Our target is enterobactin synthetase component F from Enterobacteriaceae, possibly a single domain of it: MALAYALRERGVQPGDSVAVALPRSVFLTLALHGIVEAGAAWLPLDTGYPDDRLRMMLEDAQPKLLITTQAQLARFHDIPGMEYLCYSQPLTGQ

Our starting antibody Fv has heavy (H:) and light (L:) chains, each numbered sequentially: VH: QVQLQQSGADLVRPGASVKLSCTASGFTFRSYEMHWVKQRPEQGLEWIGRIYPKYGNEKYAPKFQDKATLTADTSSNTAYLQLSSLTSEDTAVYYCGRREHRPSWGQGTTLTVSS VL: DIVMTQSQKLMSTSVGDRVSITCKASQIVDFNLAWYQQKPGQSPKPLIYLATFRSTGVPDRFTGSGSGTDFTLTINNVQSDDLADYFCLQNFSVVSTFGAGTKLELK

Computed backbone of the complex, before any changes:
């Protein structure tokens, strides 16, 4: 399970929350599964919401990590304390 | 204003230990990763490790795993780097930092290990 | 460890030139790449984060590009104040690593 391993390498621990801002796709499903396997809670962000609303959700929740795509990065790149992981490409050789 | 104030220069003997400090102000200390970096004279930057003060967990580069210990005290907003079994290879400037979109490196602490 | 390679140790340039400094990762780091500037006797200064975004106060003539493994810092219209060492840093892995640096000097 490449994603769960990557989350743990990034310091995600059981009880942490991980935000997800991915388009509806198989990658969204894989991301949610990987977060559960790492023992973390997920915070799904509907990429259709306005930027201000999504930013407020992130600032309030203070998740450990945001999983997103390079295309969405412009909306989220400047949130204080936020770590990012791009999940539009295979991780660790896949 | 975000500020990271590091402890003053130190001169220590080989074999000793030293504890360098980095005191934060102007932000919620417990919520941000604190990183430590070593720079030997006229050399590049080496990442030592990081600590999340909220969780107290730390991670080290392999080179520093038996050399460095990172701790944080959220009551005093201070991160610490302890270096053990000092040798001349430990002579360097040590920086603490917060890396996100704000420039937030400390001023550096010069450590000299000499007999 | 992910090795970050800056193939040019030293680059000579003139005021007004365009300079490109490269950084290559030994494995995919996506867009988790930062650039730092360091002048003699000073702390490292953040320039670029997430491969392409300028840190607060960084002039528009600095641009970052690339993703995956190949990254470039471009300095347009080089000023004398830009003469410094430039380091890349990957933040993809829990263990971050710096490139060895590229020194930019006047011809």
């Amino acid at each position: 399970m490449a994603l769960a391993y990557a989350l743990r390498e990034r310091g995600v621990q059981p009880g942490d929350s991980v935000a997800v801002a991915l388009p509806r796709s198989v990658f969204l499903t894989l991301a949610l599964h990987g977060i559960v396997e790492a023992g973390a809670a997920w915070l799904p962000l509907d990429t259709g919401y306005p930027d201000d609303r999504l930013r407020m959700m992130l600032e309030d929740a203070q998740p450990k990590l945001l999983i997103t795509t390079q295309a969405q990065l412009a909306r989220f790149h400047d949130i204080p304390g936020m770590e990012y992981l791009c999940y539009s490409q295979p991780l660790t050789g896949q | 204003q975000v500020q990271l104030q590091q402890s003053g220069a130190d001169l220590v003997r080989p074999g000793a230990s030293v504890k360098l400090s980095c005191t934060a102000s102007g932000f919620t200390f417990r919520s941000y990763e604190m990183h430590w970096v070593k720079q030997r004279p006229e050399q590049g930057l080496e990442w030592i490790g990081r600590i999340y003060p909220k969780y107290g967990n730390e991670k080290y580069a392999p080179k520093f795993q038996d050399k460095a210990t990172l701790t944080a005290d959220t009551s005093s907003n201070t991160a610490y780097l302890q270096l053990s079994s000092l040798t001349s290879e430990d002579t360097a400037v040590y920086y603490c930092g917060r890396r996100e979109h704000r420039p937030s490196w400390g001023q550096g602490t010069t450590l000299t290990v000499s007999s | 460890d992910i090795v970050m390679t800056q193939s040019q140790k030293l680059m000579s340039t003139s005021v007004g030139d365009r300079v490109s400094i490269t950084c290559k990762a030994s494995q995919i780091v996506d867009f988790n790449l930062a650039w730092y500037q360091q002048k003699p006797g000073q702390s490292p200064k953040p320039l670029i984060y997430l491969a392409t975004f300028r840190s607060t106060g960084v002039p528009d003539r600095f641009t970052g590009s690339g993703s995956g493994t190949d990254f470039t810092l471009t300095i347009n219209n080089v000023q004398s104040d830009d003469l410094a060492d430039y380091f890349c840093l990957q933040n993809f892995s829990v263990v971050s690593t710096f490139g060895a640096g590229t020194k930019l000097e006047l011809k």

Every structure and outcome here comes from prediction, and no affinity has been measured.

A quick pass on our first mutation, H:Phe29 to Tyr: it seems to hurt predicted binding. This CDR-H1 phenylalanine has no lasting contact with the target, yet adding a hydroxyl leaves the binder's placement uncertain. The contacts don't explain why, and we keep Phe.

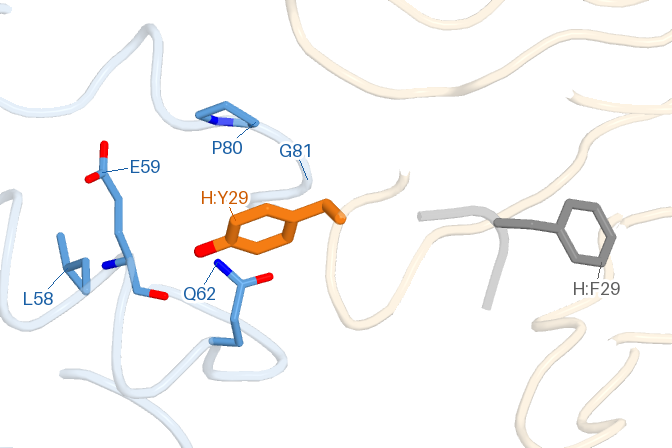
H:Phe29 to Tyr is overlaid on the earlier pose near target Pro80 and Gly81, with the old side chain gray, the new orange and the target blue. These views use one predicted model apiece and draw its polar contacts as dashes; the discussion ignores those that don't recur across predictions.

Introduced into the running best, H:Arg99 to Asn produces a large predicted loss in binding. The CDR-H3 arginine only grazes target Glu83, and the variant cannot be placed reliably. Perhaps a long, positive side chain matters near that acid. Arg stays.

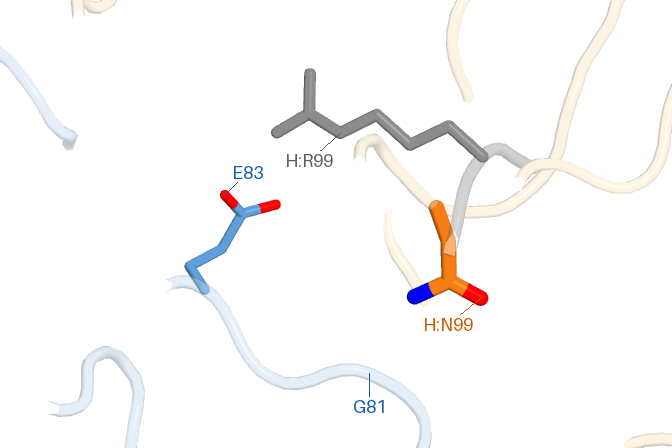
H:Arg99 to Asn is overlaid on the earlier pose beside target Gly81 and Glu83.

Round three combines H:Glu33 to Tyr, L:Phe31 to Leu and L:Tyr49 to Glu. Binding-wise, the variant is predicted to be badly impaired. Beforehand, H:Glu33 sits near the like-charged target Glu83, L:Phe31 rests against target Gln70 and Cys86, and the framework's L:Tyr49 hydrogen-bonds to target His77. Afterwards, no dependable pose emerges. Losing two aromatic contacts may be responsible, but we cannot separate the mutations, and all are dropped.

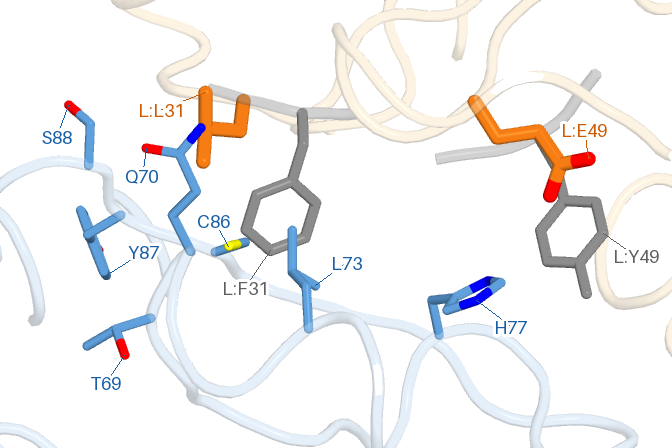
L:Phe31 to Leu and L:Tyr49 to Glu appear with target Gln70, His77 and Cys86.

With L:Phe53 to Ser, the binder's modelled hold loosens sharply. The CDR-L2 ring lies across target Leu73, Ala74 and His77, whereas the serine variant has no clear placement. Serine is probably too small and polar to cover that patch, so Phe remains.

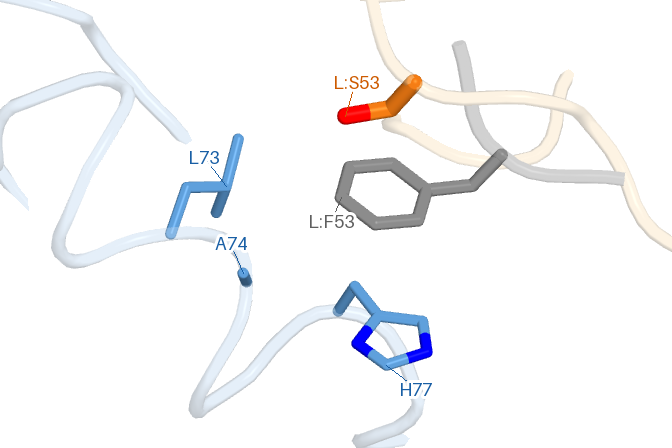
L:Phe53 to Ser faces target Leu73, Ala74 and His77.

Let's talk about L:Asn91 to Pro. It hurts predicted binding. This CDR-L3 asparagine just brushes target Arg10, and with proline the docking becomes doubtful. Proline restricts the backbone and removes its amide hydrogen, which may distort the loop. We keep Asn.

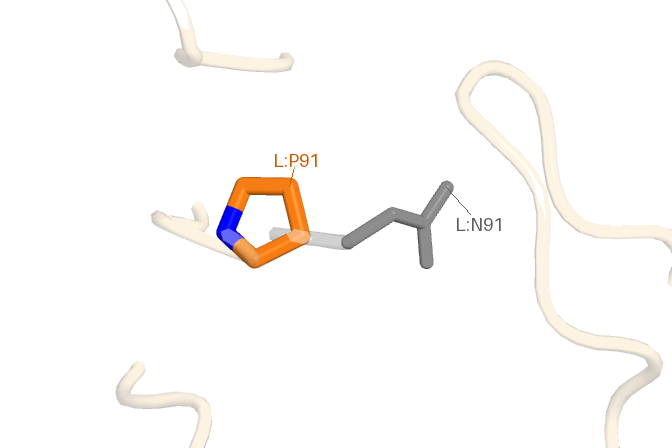
L:Asn91 to Pro is shown with no target residue close enough to draw.

A quick pass on H:Glu100 to Asp: it seems to help predicted binding. The CDR-H3 glutamate skims target Gly81, Met82 and Glu83, while aspartate skims only Gly81. Elsewhere, L:Phe31 gains packing against target Tyr84 and Leu85, and L:Asn32 hydrogen-bonds to that tyrosine's backbone. Shortening the acid may ease repulsion from target Glu83. This becomes the running best.

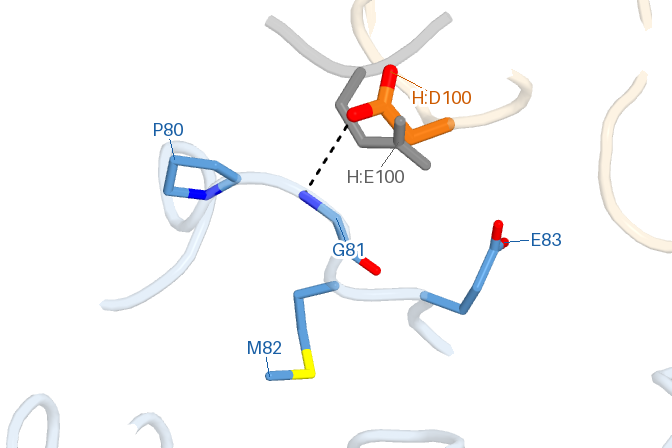
H:Glu100 to Asp sits beside target Gly81, Met82 and Glu83.

Introduced into that design, H:His101 to Leu produces a steep loss in computed binding. The CDR-H3 histidine hydrogen-bonds to the backbone of target His77 and nestles against target Ile79 and Tyr84. Leucine's side chain cannot make hydrogen bonds, which may be why no trustworthy pose appears. His stays.

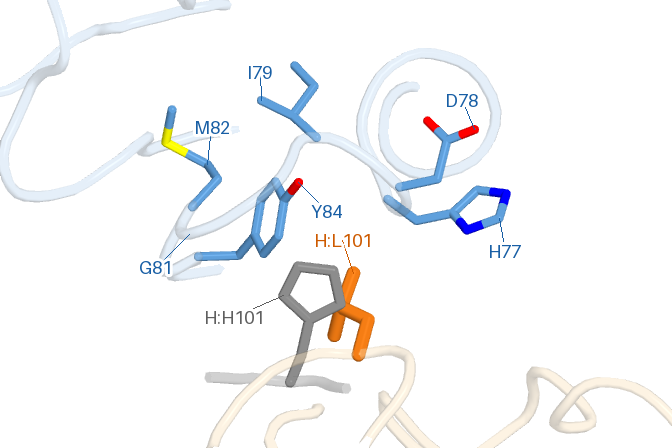
H:His101 to Leu is drawn among target His77, Ile79 and Tyr84.

With H:Phe29 to Tyr, now tried on the running best, the predicted hold loosens greatly. Unlike phenylalanine, tyrosine reaches target Pro80 and Gly81, but the binder shifts. H:His101 and L:Asp30 lose hydrogen bonds to the target backbone, and H:Arg99 approaches the like-charged target Arg10. The new contacts apparently cannot repay those costs, and we discard the mutation.

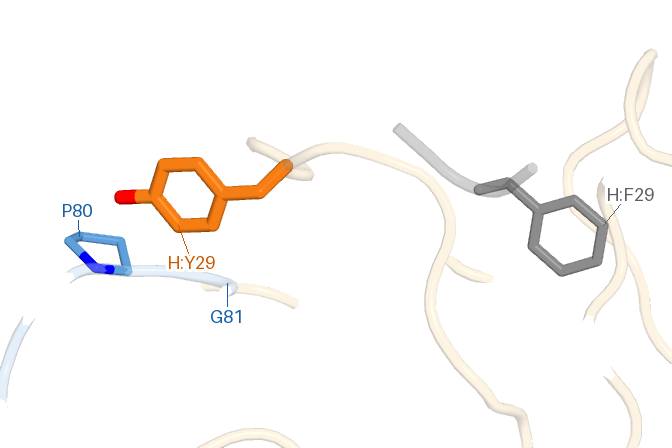
H:Phe29 to Tyr appears near target Pro80 and Gly81, with the old binder overlaid on the new pose.

Let's talk about H:Glu33 to Gln, H:Asn57 to Val and L:Phe53 to Tyr. Together they help predicted binding. At H:33, neutral glutamine gives up a salt bridge to target Lys64, escapes the like charge of target Glu83, and hydrogen-bonds to the backbone of target Arg10. In CDR-H2, valine packs against target Gln13, which asparagine only grazed. L:Tyr53 keeps its ring on target Leu73 and His77 and hydrogen-bonds to the backbone of target Ala74.

The pose also shifts, and H:Arg50 gains a hydrogen bond to the backbone of target Glu9. No single mutation can claim the credit, and all three carry forward.

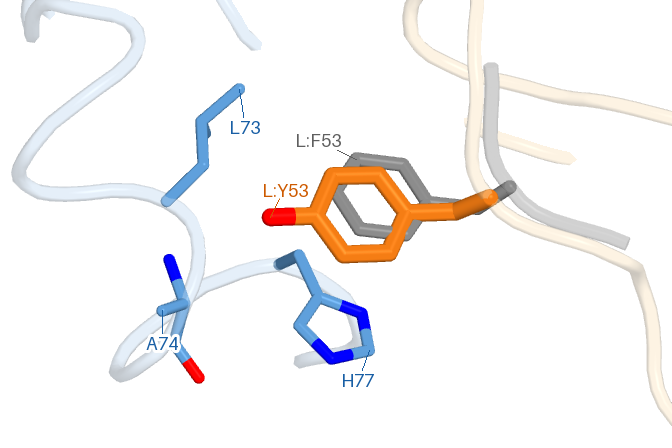
L:Phe53 to Tyr faces target Leu73, Ala74 and His77.

A quick pass on L:Val94 to Ala: it seems to improve modelled binding. In CDR-L3, valine leans on target Glu9, while alanine meets both Glu9 and Arg10, and L:Phe31 picks up target Ser88. The smaller side chain may let the loop settle closer. Ala joins the running best.

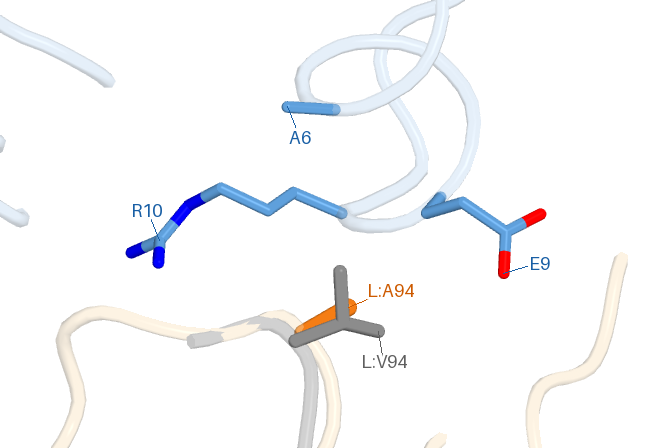
L:Val94 to Ala lies beside target Ala6, Glu9 and Arg10.

Introduced together, H:Phe29 to Tyr, H:Ser31 to His and H:Lys54 to Arg produce a predicted loss in binding. Previously, only the serine lightly touched the target, at Lys64. Now tyrosine and histidine both hydrogen-bond to the backbone of target Gln62, while H:54 still has no steady partner. However, the binder moves, separating H:Tyr32 from target Lys64 and Gly81 and breaking the bond from H:Gln33 to target Arg10. That looks like a poor trade, and none is kept.

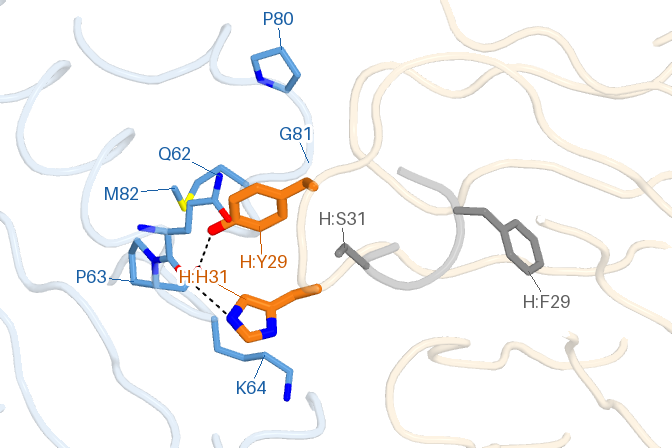
H:Phe29 to Tyr and H:Ser31 to His appear near target Gln62, Pro63 and Lys64, with the old binder overlaid on the new pose.

Round twelve combines H:Ser31 to His, H:Arg99 to Asn and L:Phe92 to Asp. Binding-wise, the variant is computed to be severely impaired. In the running best, H:Ser31 contributes little contact, but H:Arg99 forms a salt bridge with target Glu83, and L:Phe92, in CDR-L3, rests against target Tyr87. Removing these interactions could explain the unresolved pose, and we drop all three mutations.

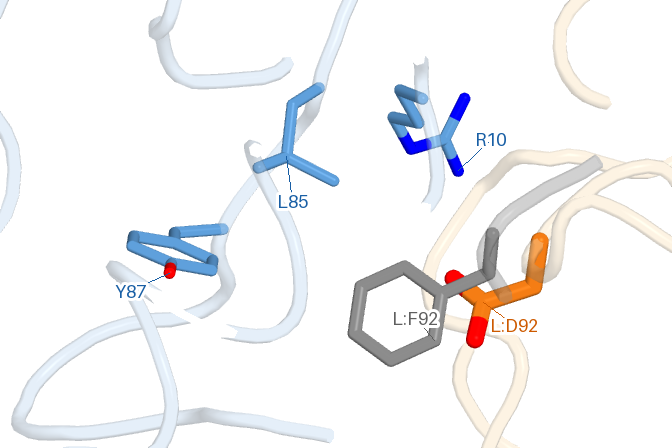
L:Phe92 to Asp is drawn with target Arg10, Leu85 and Tyr87.

With L:Val29 to Ile, L:Asn32 to Leu and L:Phe92 to Asp, the expected hold loosens markedly. Isoleucine loses valine's faint contact with target Cys86. Leucine meets target Tyr84 but forfeits asparagine's hydrogen bond to the backbone of target Cys86. Aspartate trades packing against target Tyr87 for a salt bridge with target Arg10. That charge pair apparently cannot offset the combined losses, so the running best stands.

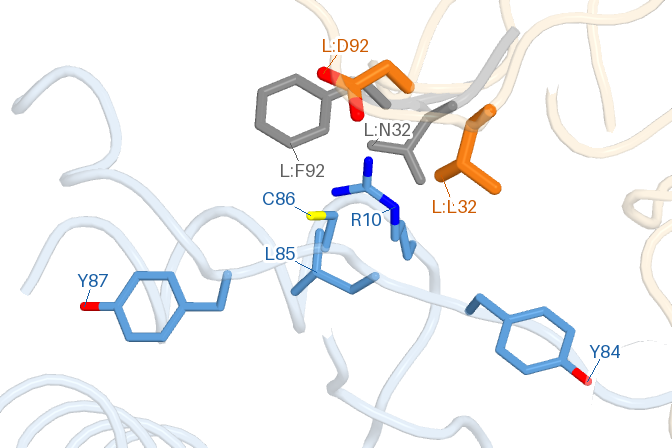
L:Phe92 to Asp and L:Asn32 to Leu appear with target Arg10, Tyr84, Cys86 and Tyr87.

Let's talk about H:Phe29 to Tyr, H:Arg30 to Lys and H:Ser31 to His. They hurt predicted binding. The first two positions make no steady contact before or after, and histidine merely brushes target Gln62 and Lys64. Farther away, H:His101 and H:Arg102 lose their hydrogen bond and salt bridge to target Asp78, suggesting an indirect effect. None carries forward.

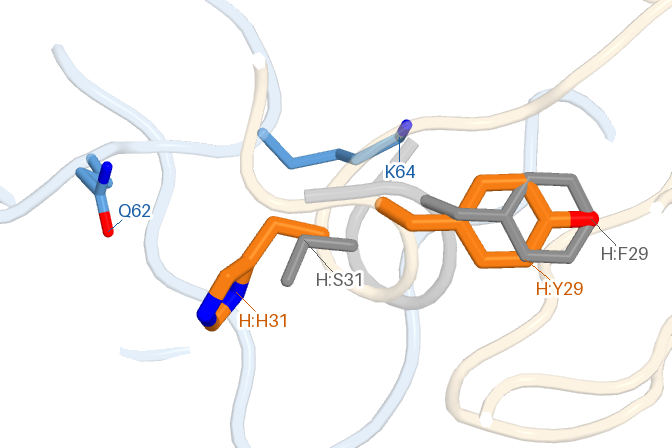
H:Ser31 to His and H:Phe29 to Tyr are shown with target Gln62 and Lys64.

A quick pass on L:Tyr53 to His: it seems to hurt predicted binding badly. Histidine still meets target His77 but loses target Leu73 and the hydrogen bond to target Ala74, and L:Tyr49 stops packing against target His77. As with serine, a smaller, more polar side chain seems unable to cover this patch. Tyr stays.

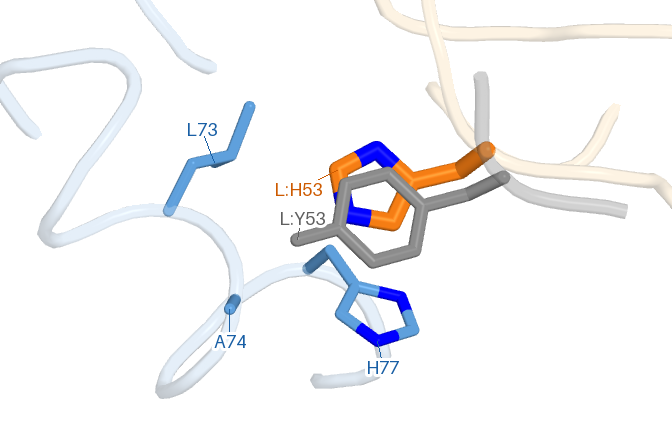
L:Tyr53 to His faces target Leu73, Ala74 and His77.

The overall best carries H:Glu33 to Gln, H:Asn57 to Val, H:Glu100 to Asp, L:Phe53 to Tyr and L:Val94 to Ala. It has a confidently modelled interface and is predicted to bind far better than the start: VH: QVQLQQSGADLVRPGASVKLSCTASGFTFRSYQMHWVKQRPEQGLEWIGRIYPKYGVEKYAPKFQDKATLTADTSSNTAYLQLSSLTSEDTAVYYCGRRDHRPSWGQGTTLTVSS VL: DIVMTQSQKLMSTSVGDRVSITCKASQIVDFNLAWYQQKPGQSPKPLIYLATYRSTGVPDRFTGSGSGTDFTLTINNVQSDDLADYFCLQNFSAVSTFGAGTKLELK

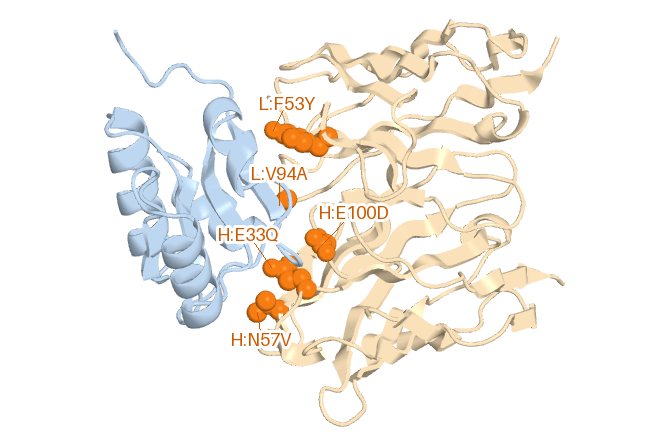
The whole complex shows the target in pale blue, the binder in pale orange and the mutated side chains as orange spheres.

So what does this target want? The predictions favor a large aromatic ring at L:53 over target Leu73 and His77, with L:Tyr49 alongside. They also favor keeping L:Phe31, L:Asn32 and L:Phe92 along the target strand at Cys86 and Tyr87, though these and L:Tyr49 change only in groups. In CDR-H3, they favor positive H:Arg99 by target Glu83, a short acid at H:100, and hydrogen-bonding H:His101, which joins H:Arg102 at target Asp78. Small L:Ala94 suits target Glu9 and Arg10, while neutral H:Gln33 and nonpolar H:Val57 are favored as a set with L:Tyr53.

The predictions argue against small polar residues at L:53, proline at L:91, stripping aromatic contacts from the light chain, and tyrosine at H:29, which fares worse in every variant tried, even when it adds contacts.